The target was the bacterial peptide methionine sulfoxide reductase MsrB.

Target sequence: MGVSAAGYDLTPLTPEQIEEKAADLTPEERKVLLDHGTEHPFCGTLLDNKKAGAYYCRLCDLPLFSSDSKFDSGTGWPSFFQPFDPEHIRYLEDTSMGMARTEIRCPRCDSHLGHVFPDGPPPTGKRYCLNSVAMVFQENQ

Starting minibinder sequence: RLITWEDFSEEEKEEMVEGFKKNGRDAEAFIYDLLTMLKDNVESEEEFEEMKEQVEDYAYEKFNQ

Backbone model:
Amino acid sequence: MGVSAAGYDLTPLTPEQIEEKAADLTPEERKVLLDHGTEHPFCGTLLDNKKAGAYYCRLCDLPLFSSDSKFDSGTGWPSFFQPFDPEHIRYLEDTSMGMARTEIRCPRCDSHLGHVFPDGPPPTGKRYCLNSVAMVFQENQ
Amino acid sequence: RLITWEDFSEEEKEEMVEGFKKNGRDAEAFIYDLLTMLKDNVESEEEFEEMKEQVEDYAYEKFNQ
Repeated sequence: MGVSAAGYDLTPLTPEQIEEKAADLTPEERKVLLDHGTEHPFCGTLLDNKKAGAYYCRLCDLPLFSSDSKFDSGTGWPSFFQPFDPEHIRYLEDTSMGMARTEIRCPRCDSHLGHVFPDGPPPTGKRYCLNSVAMVFQENQ
Repeated sequence: RLITWEDFSEEEKEEMVEGFKKNGRDAEAFIYDLLTMLKDNVESEEEFEEMKEQVEDYAYEKFNQ
């Protein structure tokens, strides 16, 4: 709990606050954000977004990524090489079923965002692979 | 319902393979990514193993052409 280096409040939301913010989600969207699912590739609204701006958590509005780190990974899901702030992403390791995966979540609302991979471009070498439904884009004005 | 591998159109599968190849990634990376992203979309370990076999077969065919 605390404030990030970029100056954002990281206090976790209560379960009541999460449910209140999730009230408008469709059942399919809830499966992605709350039940760790992955949206259909190539159909996400933010996949081809080239505008300058920032990507905010859909549920709690924490900034997650800047357009400066977005790149074309060829996967059908939006990809970034670094978060907006190192403290704005929570990492969870999963080794079930003989696979090692690193899930990424919003640290405030615990929403499932996607996964991070070690095969990204410079400068970080990381590829953060996100569901479009987990983010809201705000263009620089 | 959340999408699984068999719900991808052939066009989507081919587009994804081409994207991986253009980024210098191989069949093993393709398999790893797809299984990582889709593991929680299946409902059982049996469904996961079926999807794994399908993804592996497709990747080894397409990346060895």

Every structure and outcome here was computed, and no binding measurement backs these predictions.

We began with L to S at position 35, in the binder's second helix, an edit predicted to be harmful. Both side chains lay against the target's M99, but serine is small and polar, and probably made a poorer partner for a greasy methionine. The starting design remained the baseline.

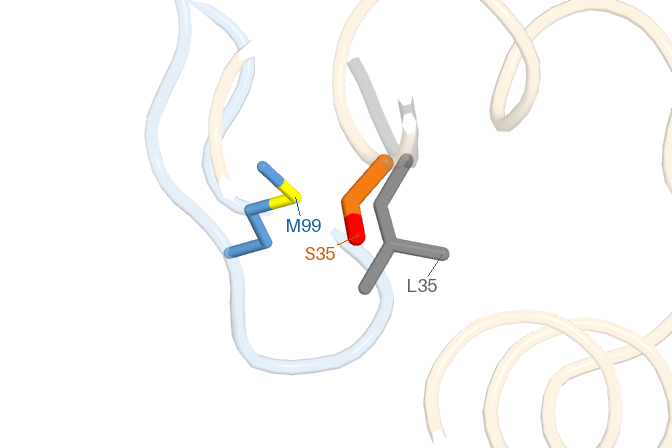
L to S at binder position 35 beside M99, with the old side chain in gray, the new one in orange and target residues in blue. Only one of the repeated predictions is pictured each time, with dashes for its possible hydrogen bonds; some don't hold up in repeat predictions, and the text doesn't count them.

Round two paired L to I at position 2, in the opening loop, with E to R at position 12, in the first helix. The prediction was deleterious. Leucine had rested against the target's K31 and G37, whereas isoleucine only grazed K31. Arginine kept the target's F42 but let go of H40. Either loss could have mattered, and we kept neither edit.

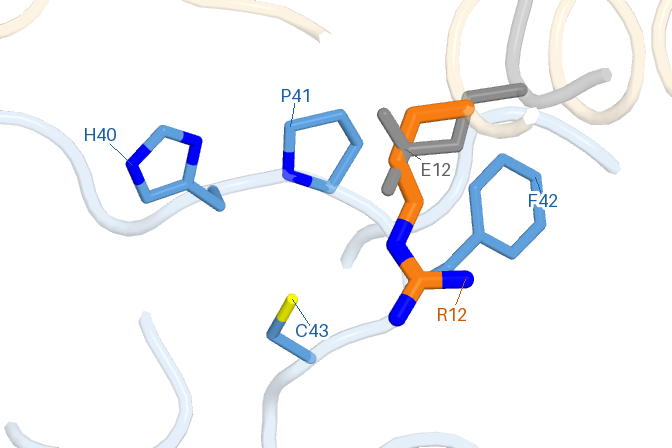
E to R at binder position 12, with the target's H40, P41, F42 and C43.

Next came M to F at position 37, in the second helix, which was predicted to be harmful. Methionine nestled among the target's T38, W77, H115, F117 and C129. Phenylalanine lost H115, and the binder's first helix gave up contacts with the target's F42, W77 and S73. A flexible chain may fit this pocket better than a rigid ring, so methionine stayed.

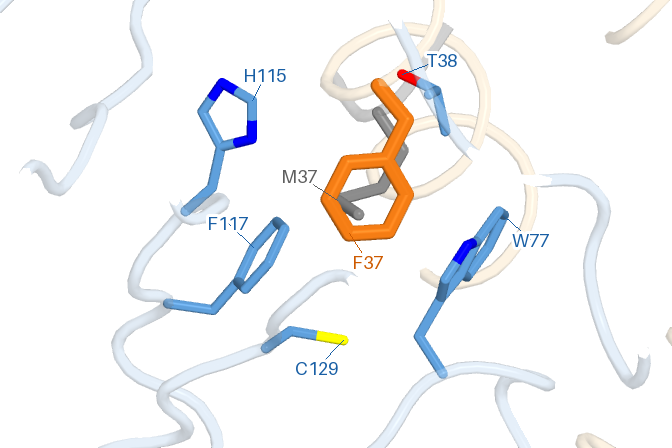
M to F at binder position 37, among the target's T38, W77, H115, F117 and C129.

In round four, L to I at position 35 and N to D at position 41 were together predicted to be deleterious. Isoleucine still met the target's M99. Farther along the second helix, asparagine had hydrogen-bonded to the backbone of the target's T38, while aspartate found no lasting partner. That lost bond was a plausible cause, though not an isolated one. The baseline stood.

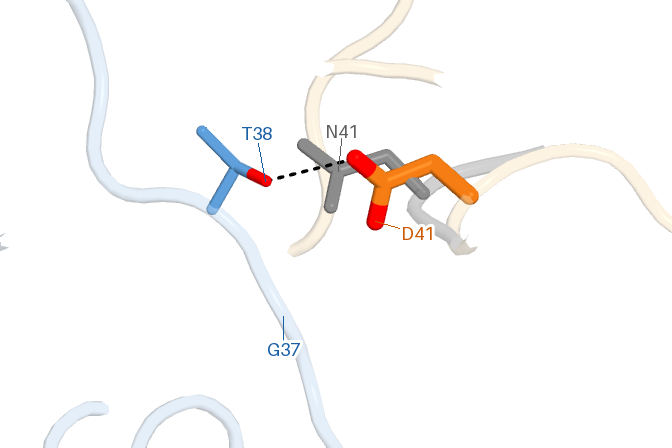
N to D at binder position 41, near the target's G37 and T38.

Round five combined M to L at position 16 with D to T at position 33, and the pair was predicted to be beneficial. In the first helix, leucine kept the target's F42 and traded P41 and W77 for T75. In the second, aspartate had formed a salt bridge with the target's R127, but sat close to the negative D119. Threonine hydrogen-bonded to R127 without that repulsion, and the binder's R25 gained a hydrogen bond to the D119 backbone. Charge relief may have helped, but we could not divide the credit. Both edits entered the baseline.

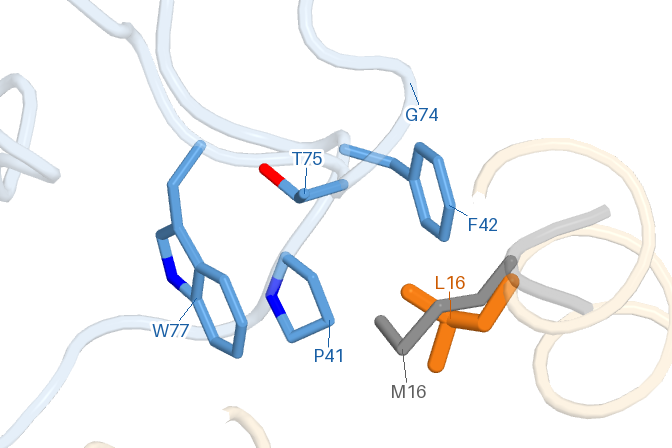
M to L at binder position 16, with the target's P41, F42, T75 and W77.

We then tried L to D at position 16, N to S at 23, M to E at 37 and N to Q at 41, a set predicted to be strongly harmful. Aspartate lost the target's T75, serine lost a hydrogen bond to the S73 backbone, and glutamine bonded to the backbone of H36 instead of T38. Glutamate hydrogen-bonded to the target's H115 but abandoned F117 and C129. Putting charges on largely nonpolar surfaces was probably costly, and we dropped the set.

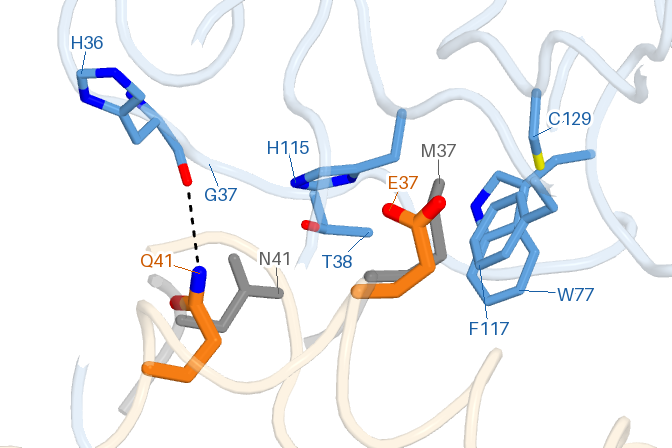
M to E at binder position 37 and N to Q at 41, with the target's H36, T38, W77 and H115.

Round seven was I to L at position 3, in the opening loop. This edit was predicted to be strongly deleterious. Both isomers touched the target's H40, so the local contact explained little. Elsewhere, the binder's N41 lost the target's T38, and its L16 moved from T75 to P41, suggesting a shift in how the binder sat. The baseline was unchanged.

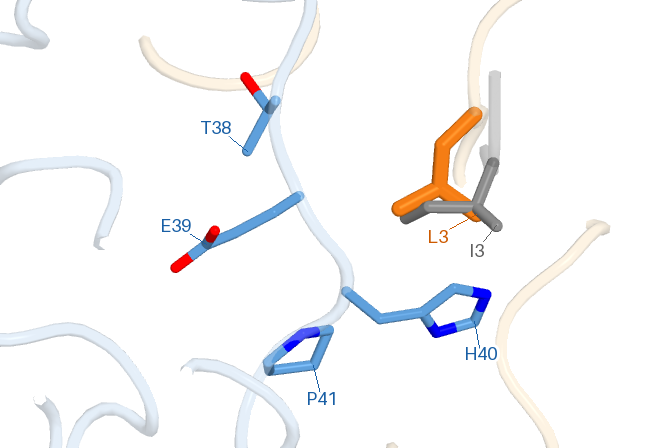
I to L at binder position 3, beside the target's T38, E39, H40 and P41.

At the same site, I to P at position 3 was predicted to be helpful. Proline also leaned on the target's H40, and now the binder's F8 reached that histidine too. Because proline restricts the backbone, it may have held the loop in a useful shape. We carried it forward.

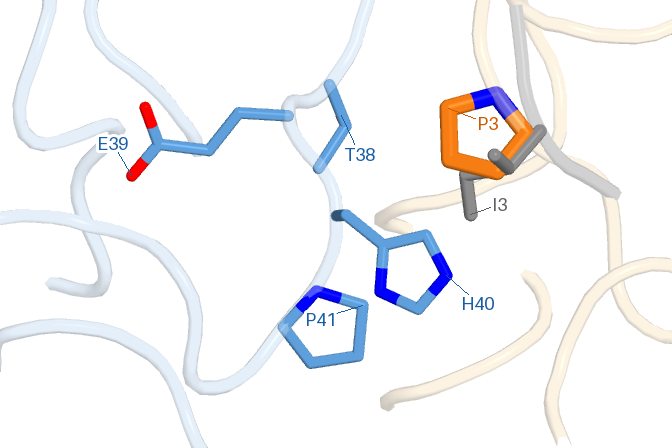
I to P at binder position 3, beside the target's T38, E39, H40 and P41.

For E to R at position 15, in the first helix, the prediction was neutral. Either residue lay against the target's F42, presumably through the nonpolar part of its side chain, so the sign of the charge seemed to matter little. The baseline kept glutamate.

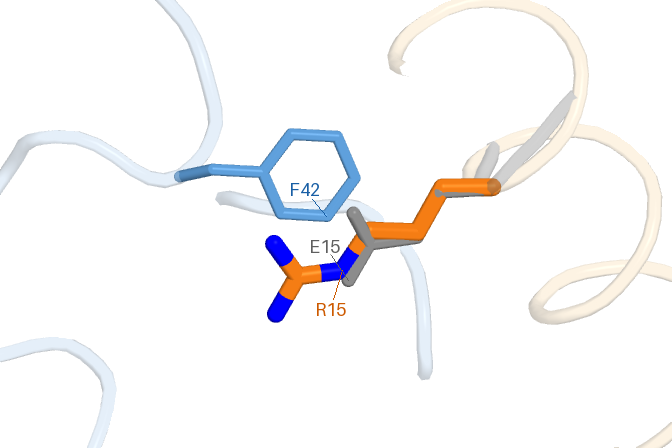
E to R at binder position 15, next to the target's F42.

Round ten brought E to L at position 12 and D to E at position 40, predicted together to be severely harmful. In the baseline, the binder's E12 touched the target's F42, while D40, in the second helix, touched H36 and formed a salt bridge with R101. The edited binder could not be placed reliably on the target, leaving no trustworthy new contacts to explain the result. We discarded both edits.

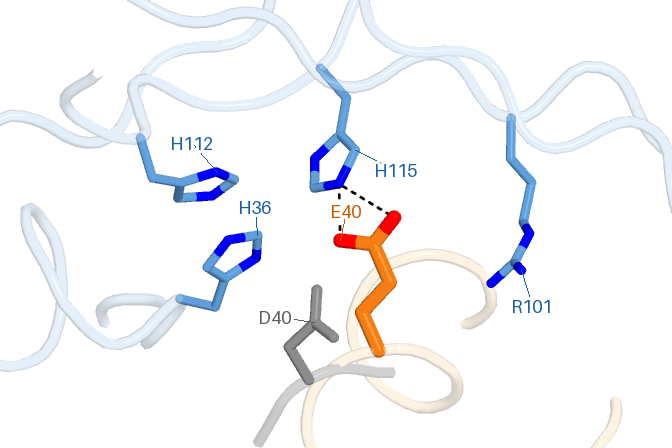
D to E at binder position 40, with the target's H36, R101, H112 and H115.

Taken together, P to S at position 3 and T to Y at position 33 were predicted to be highly deleterious. Serine added a hydrogen bond to the target's H40. Tyrosine exchanged the hydrogen bond to R127 for one to T75 and spread over W77 and C129, while the binder's M37 lost the target's H115. The ring may have crowded the methionine's pocket, or the loop may have missed its proline. Neither edit was kept.

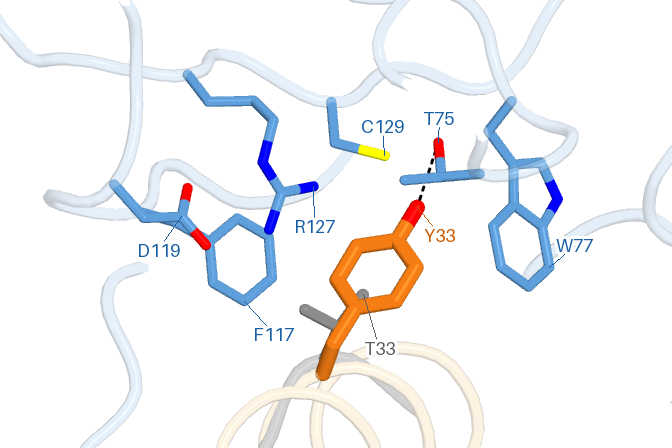
T to Y at binder position 33, among the target's T75, W77, F117, R127 and C129.

Round twelve, F to Y at position 8 with N to L at position 41, was predicted to be harmful. Tyrosine preserved the opening loop's contacts with the target's H40 and P41, although the binder's P3 slipped off H40. Leucine touched the target's G37, but its side chain could not replace asparagine's hydrogen bond to T38, a possible reason for the decline. The baseline held.

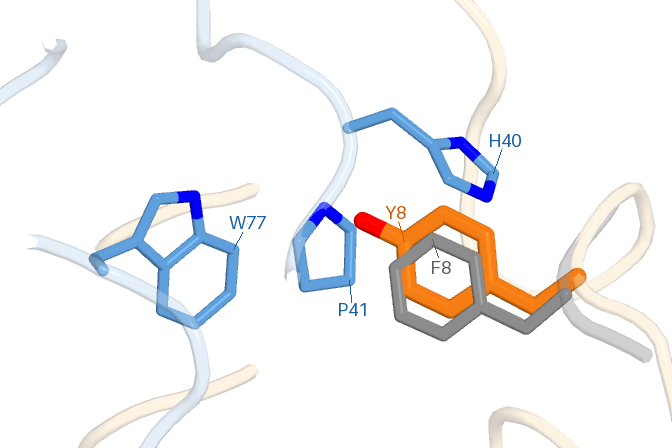
F to Y at binder position 8, with the target's H40, P41 and W77.

Next were R to Y at position 1, A to V at 29, K to E at 39 and E to N at 45. The combination was predicted to be strongly deleterious. Positions 1 and 29 only brushed the target before and after, and position 45, in the third helix, kept the target's M97. The clearest change was at 39, in the second helix. Lysine had hydrogen-bonded to the target's S96 and paired with D94; glutamate gained a salt bridge with R101, but lost S96 and faced D94 with a like charge. That may have been a poor trade, and we kept none of these edits.

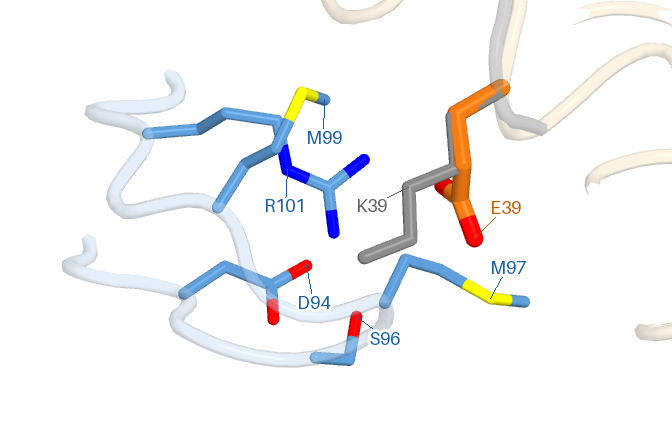
K to E at binder position 39, with the target's D94, S96, M97 and R101.

In round fourteen we had F to L at position 8, E to R at 15, R to Y at 25 and Y to K at 32, jointly predicted to be beneficial. Leucine kept the target's H40 and P41, and arginine kept F42. In the loop between the first two helices, tyrosine gave up a salt bridge with the target's D119 and a bond to S73, but retained the hydrogen bond to the D119 backbone and removed a positive charge near R127. Lysine at 32 lost the target's M99 while still bonding to the A100 backbone.

Meanwhile, the binder's L34 and L38 settled against the target's W77, although K39 lost its salt bridge with D94. Less repulsion and better coverage of W77 might explain the gain, but no single edit could claim it. All four joined the baseline.

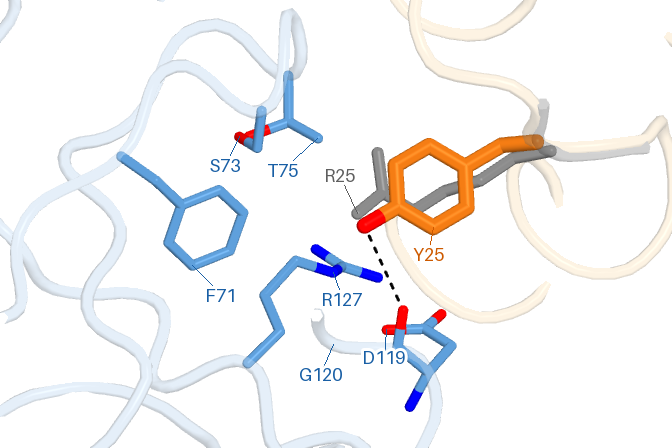
R to Y at binder position 25, near the target's S73, T75, D119 and R127.

Round fifteen applied R to Y at position 1, L to R at 8, Y to I at 25 and T to S at 36, with a strongly harmful predicted effect. Tyrosine at 1 removed a like charge near the target's K31 but made no stable contact. Arginine hydrogen-bonded to the target's H40 and lost P41, while isoleucine forfeited the bond to D119. Serine, in the second helix, matched threonine's contacts with the target's R101, H115 and F117. The losses at 8 and 25 were plausible culprits, and the baseline stayed.

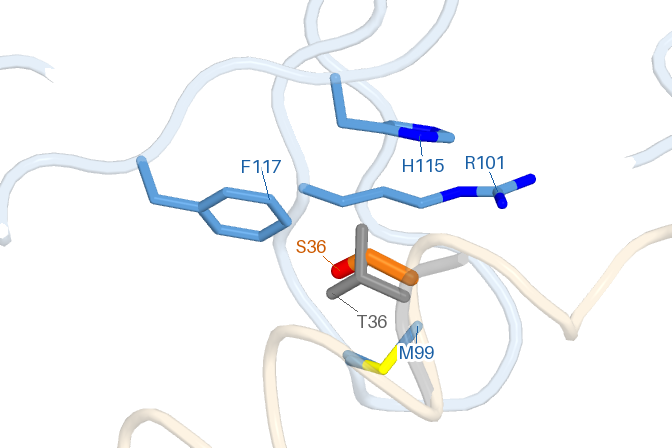
T to S at binder position 36, with the target's M99, R101, H115 and F117.

Then came L to F at position 16, F to Y at 20, M to F at 37 and K to F at 39. These were predicted to be highly deleterious. Position 16 reached more of the target, including P41 and W77, and position 20 kept T75. But phenylalanine at 37 again lost the target's H115, and at 39 it could not hydrogen-bond to S96. The added aromatic surface apparently did not compensate, so we set these edits aside.

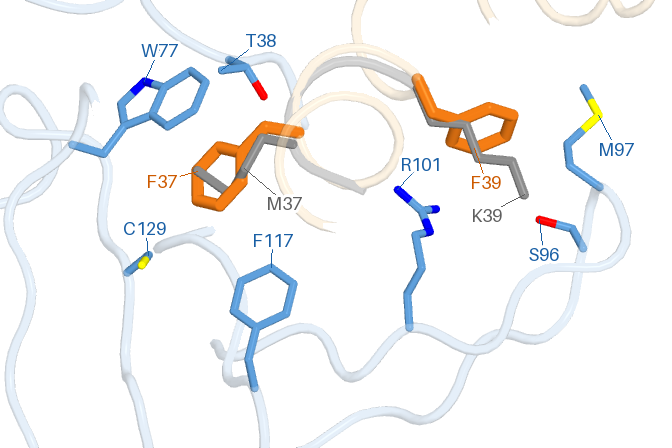
M to F at binder position 37 and K to F at 39, with the target's T38, W77, S96, M97 and R101.

Round seventeen joined L to Y at position 2, R to W at 15, F to Q at 20 and K to Y at 39, and was predicted to be severely harmful. Tyrosine at 2 added a hydrogen bond to the backbone of the target's E28, while positions 15 and 20 kept F42 and T75, respectively. At 39, the hydrogen bonds to the target's S96 disappeared, as with every replacement of that lysine, though each had come alongside other edits. Nothing was carried forward.

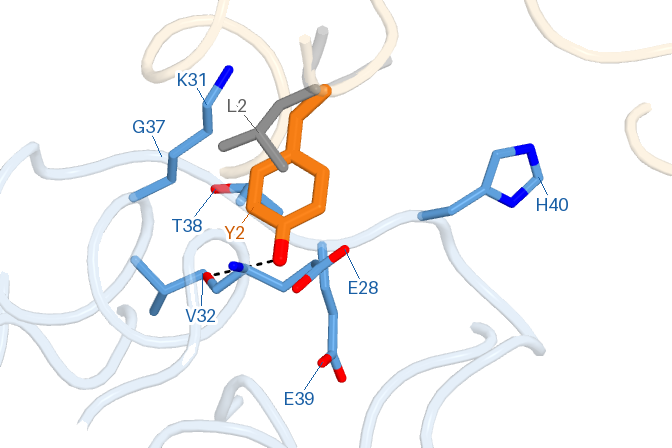
L to Y at binder position 2, with the target's E28, K31, V32, G37 and T38.

The best design was therefore the baseline from round fourteen, which also carried the edits of rounds five and eight. It had a confidently modelled interface and was predicted to be far better than the start.

Final sequence: RLPTWEDLSEEEKERLVEGFKKNGYDAEAFIKTLLTMLKDNVESEEEFEEMKEQVEDYAYEKFNQ

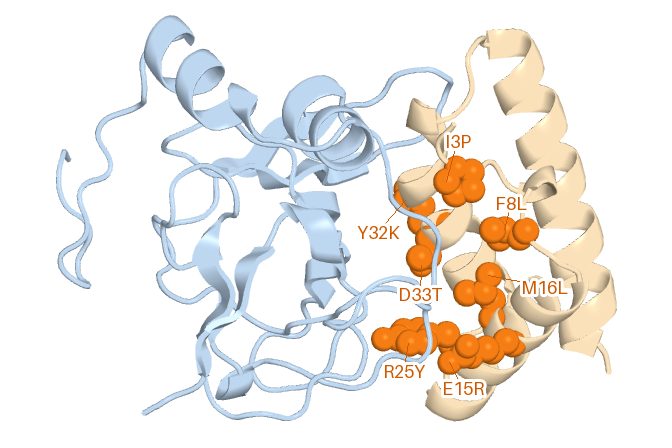
The final complex, with the target in pale blue, the binder in pale orange and side chains that differ from the start as orange spheres.

So what did this target want? The predictions favored a second helix with flexible methionine at 37, in the pocket lined by the target's W77, H115, F117 and C129, and leucine at 35 against M99. Around that core, the favored design had threonine at 33 for the target's R127, threonine at 36 and aspartate at 40 for R101, lysine at 39 for S96, and asparagine at 41 for the T38 backbone. Outside that helix, it had proline at 3 by the target's H40, leucines at 8 and 16 on the H40 to F42 patch, and uncharged tyrosine at 25 by D119. Position 15 accepted either charge.

The predictions argued against phenylalanine at 37, serine at 35 and leucine at 3. Less directly, since those edits came in groups, they argued against charge at 16 or 37, bulk at 33, and giving up the hydrogen bonds at 39 and 41. Extra contacts and salt bridges did not guarantee a better prediction, whereas both beneficial combinations removed a charge that sat near a like charge on the target.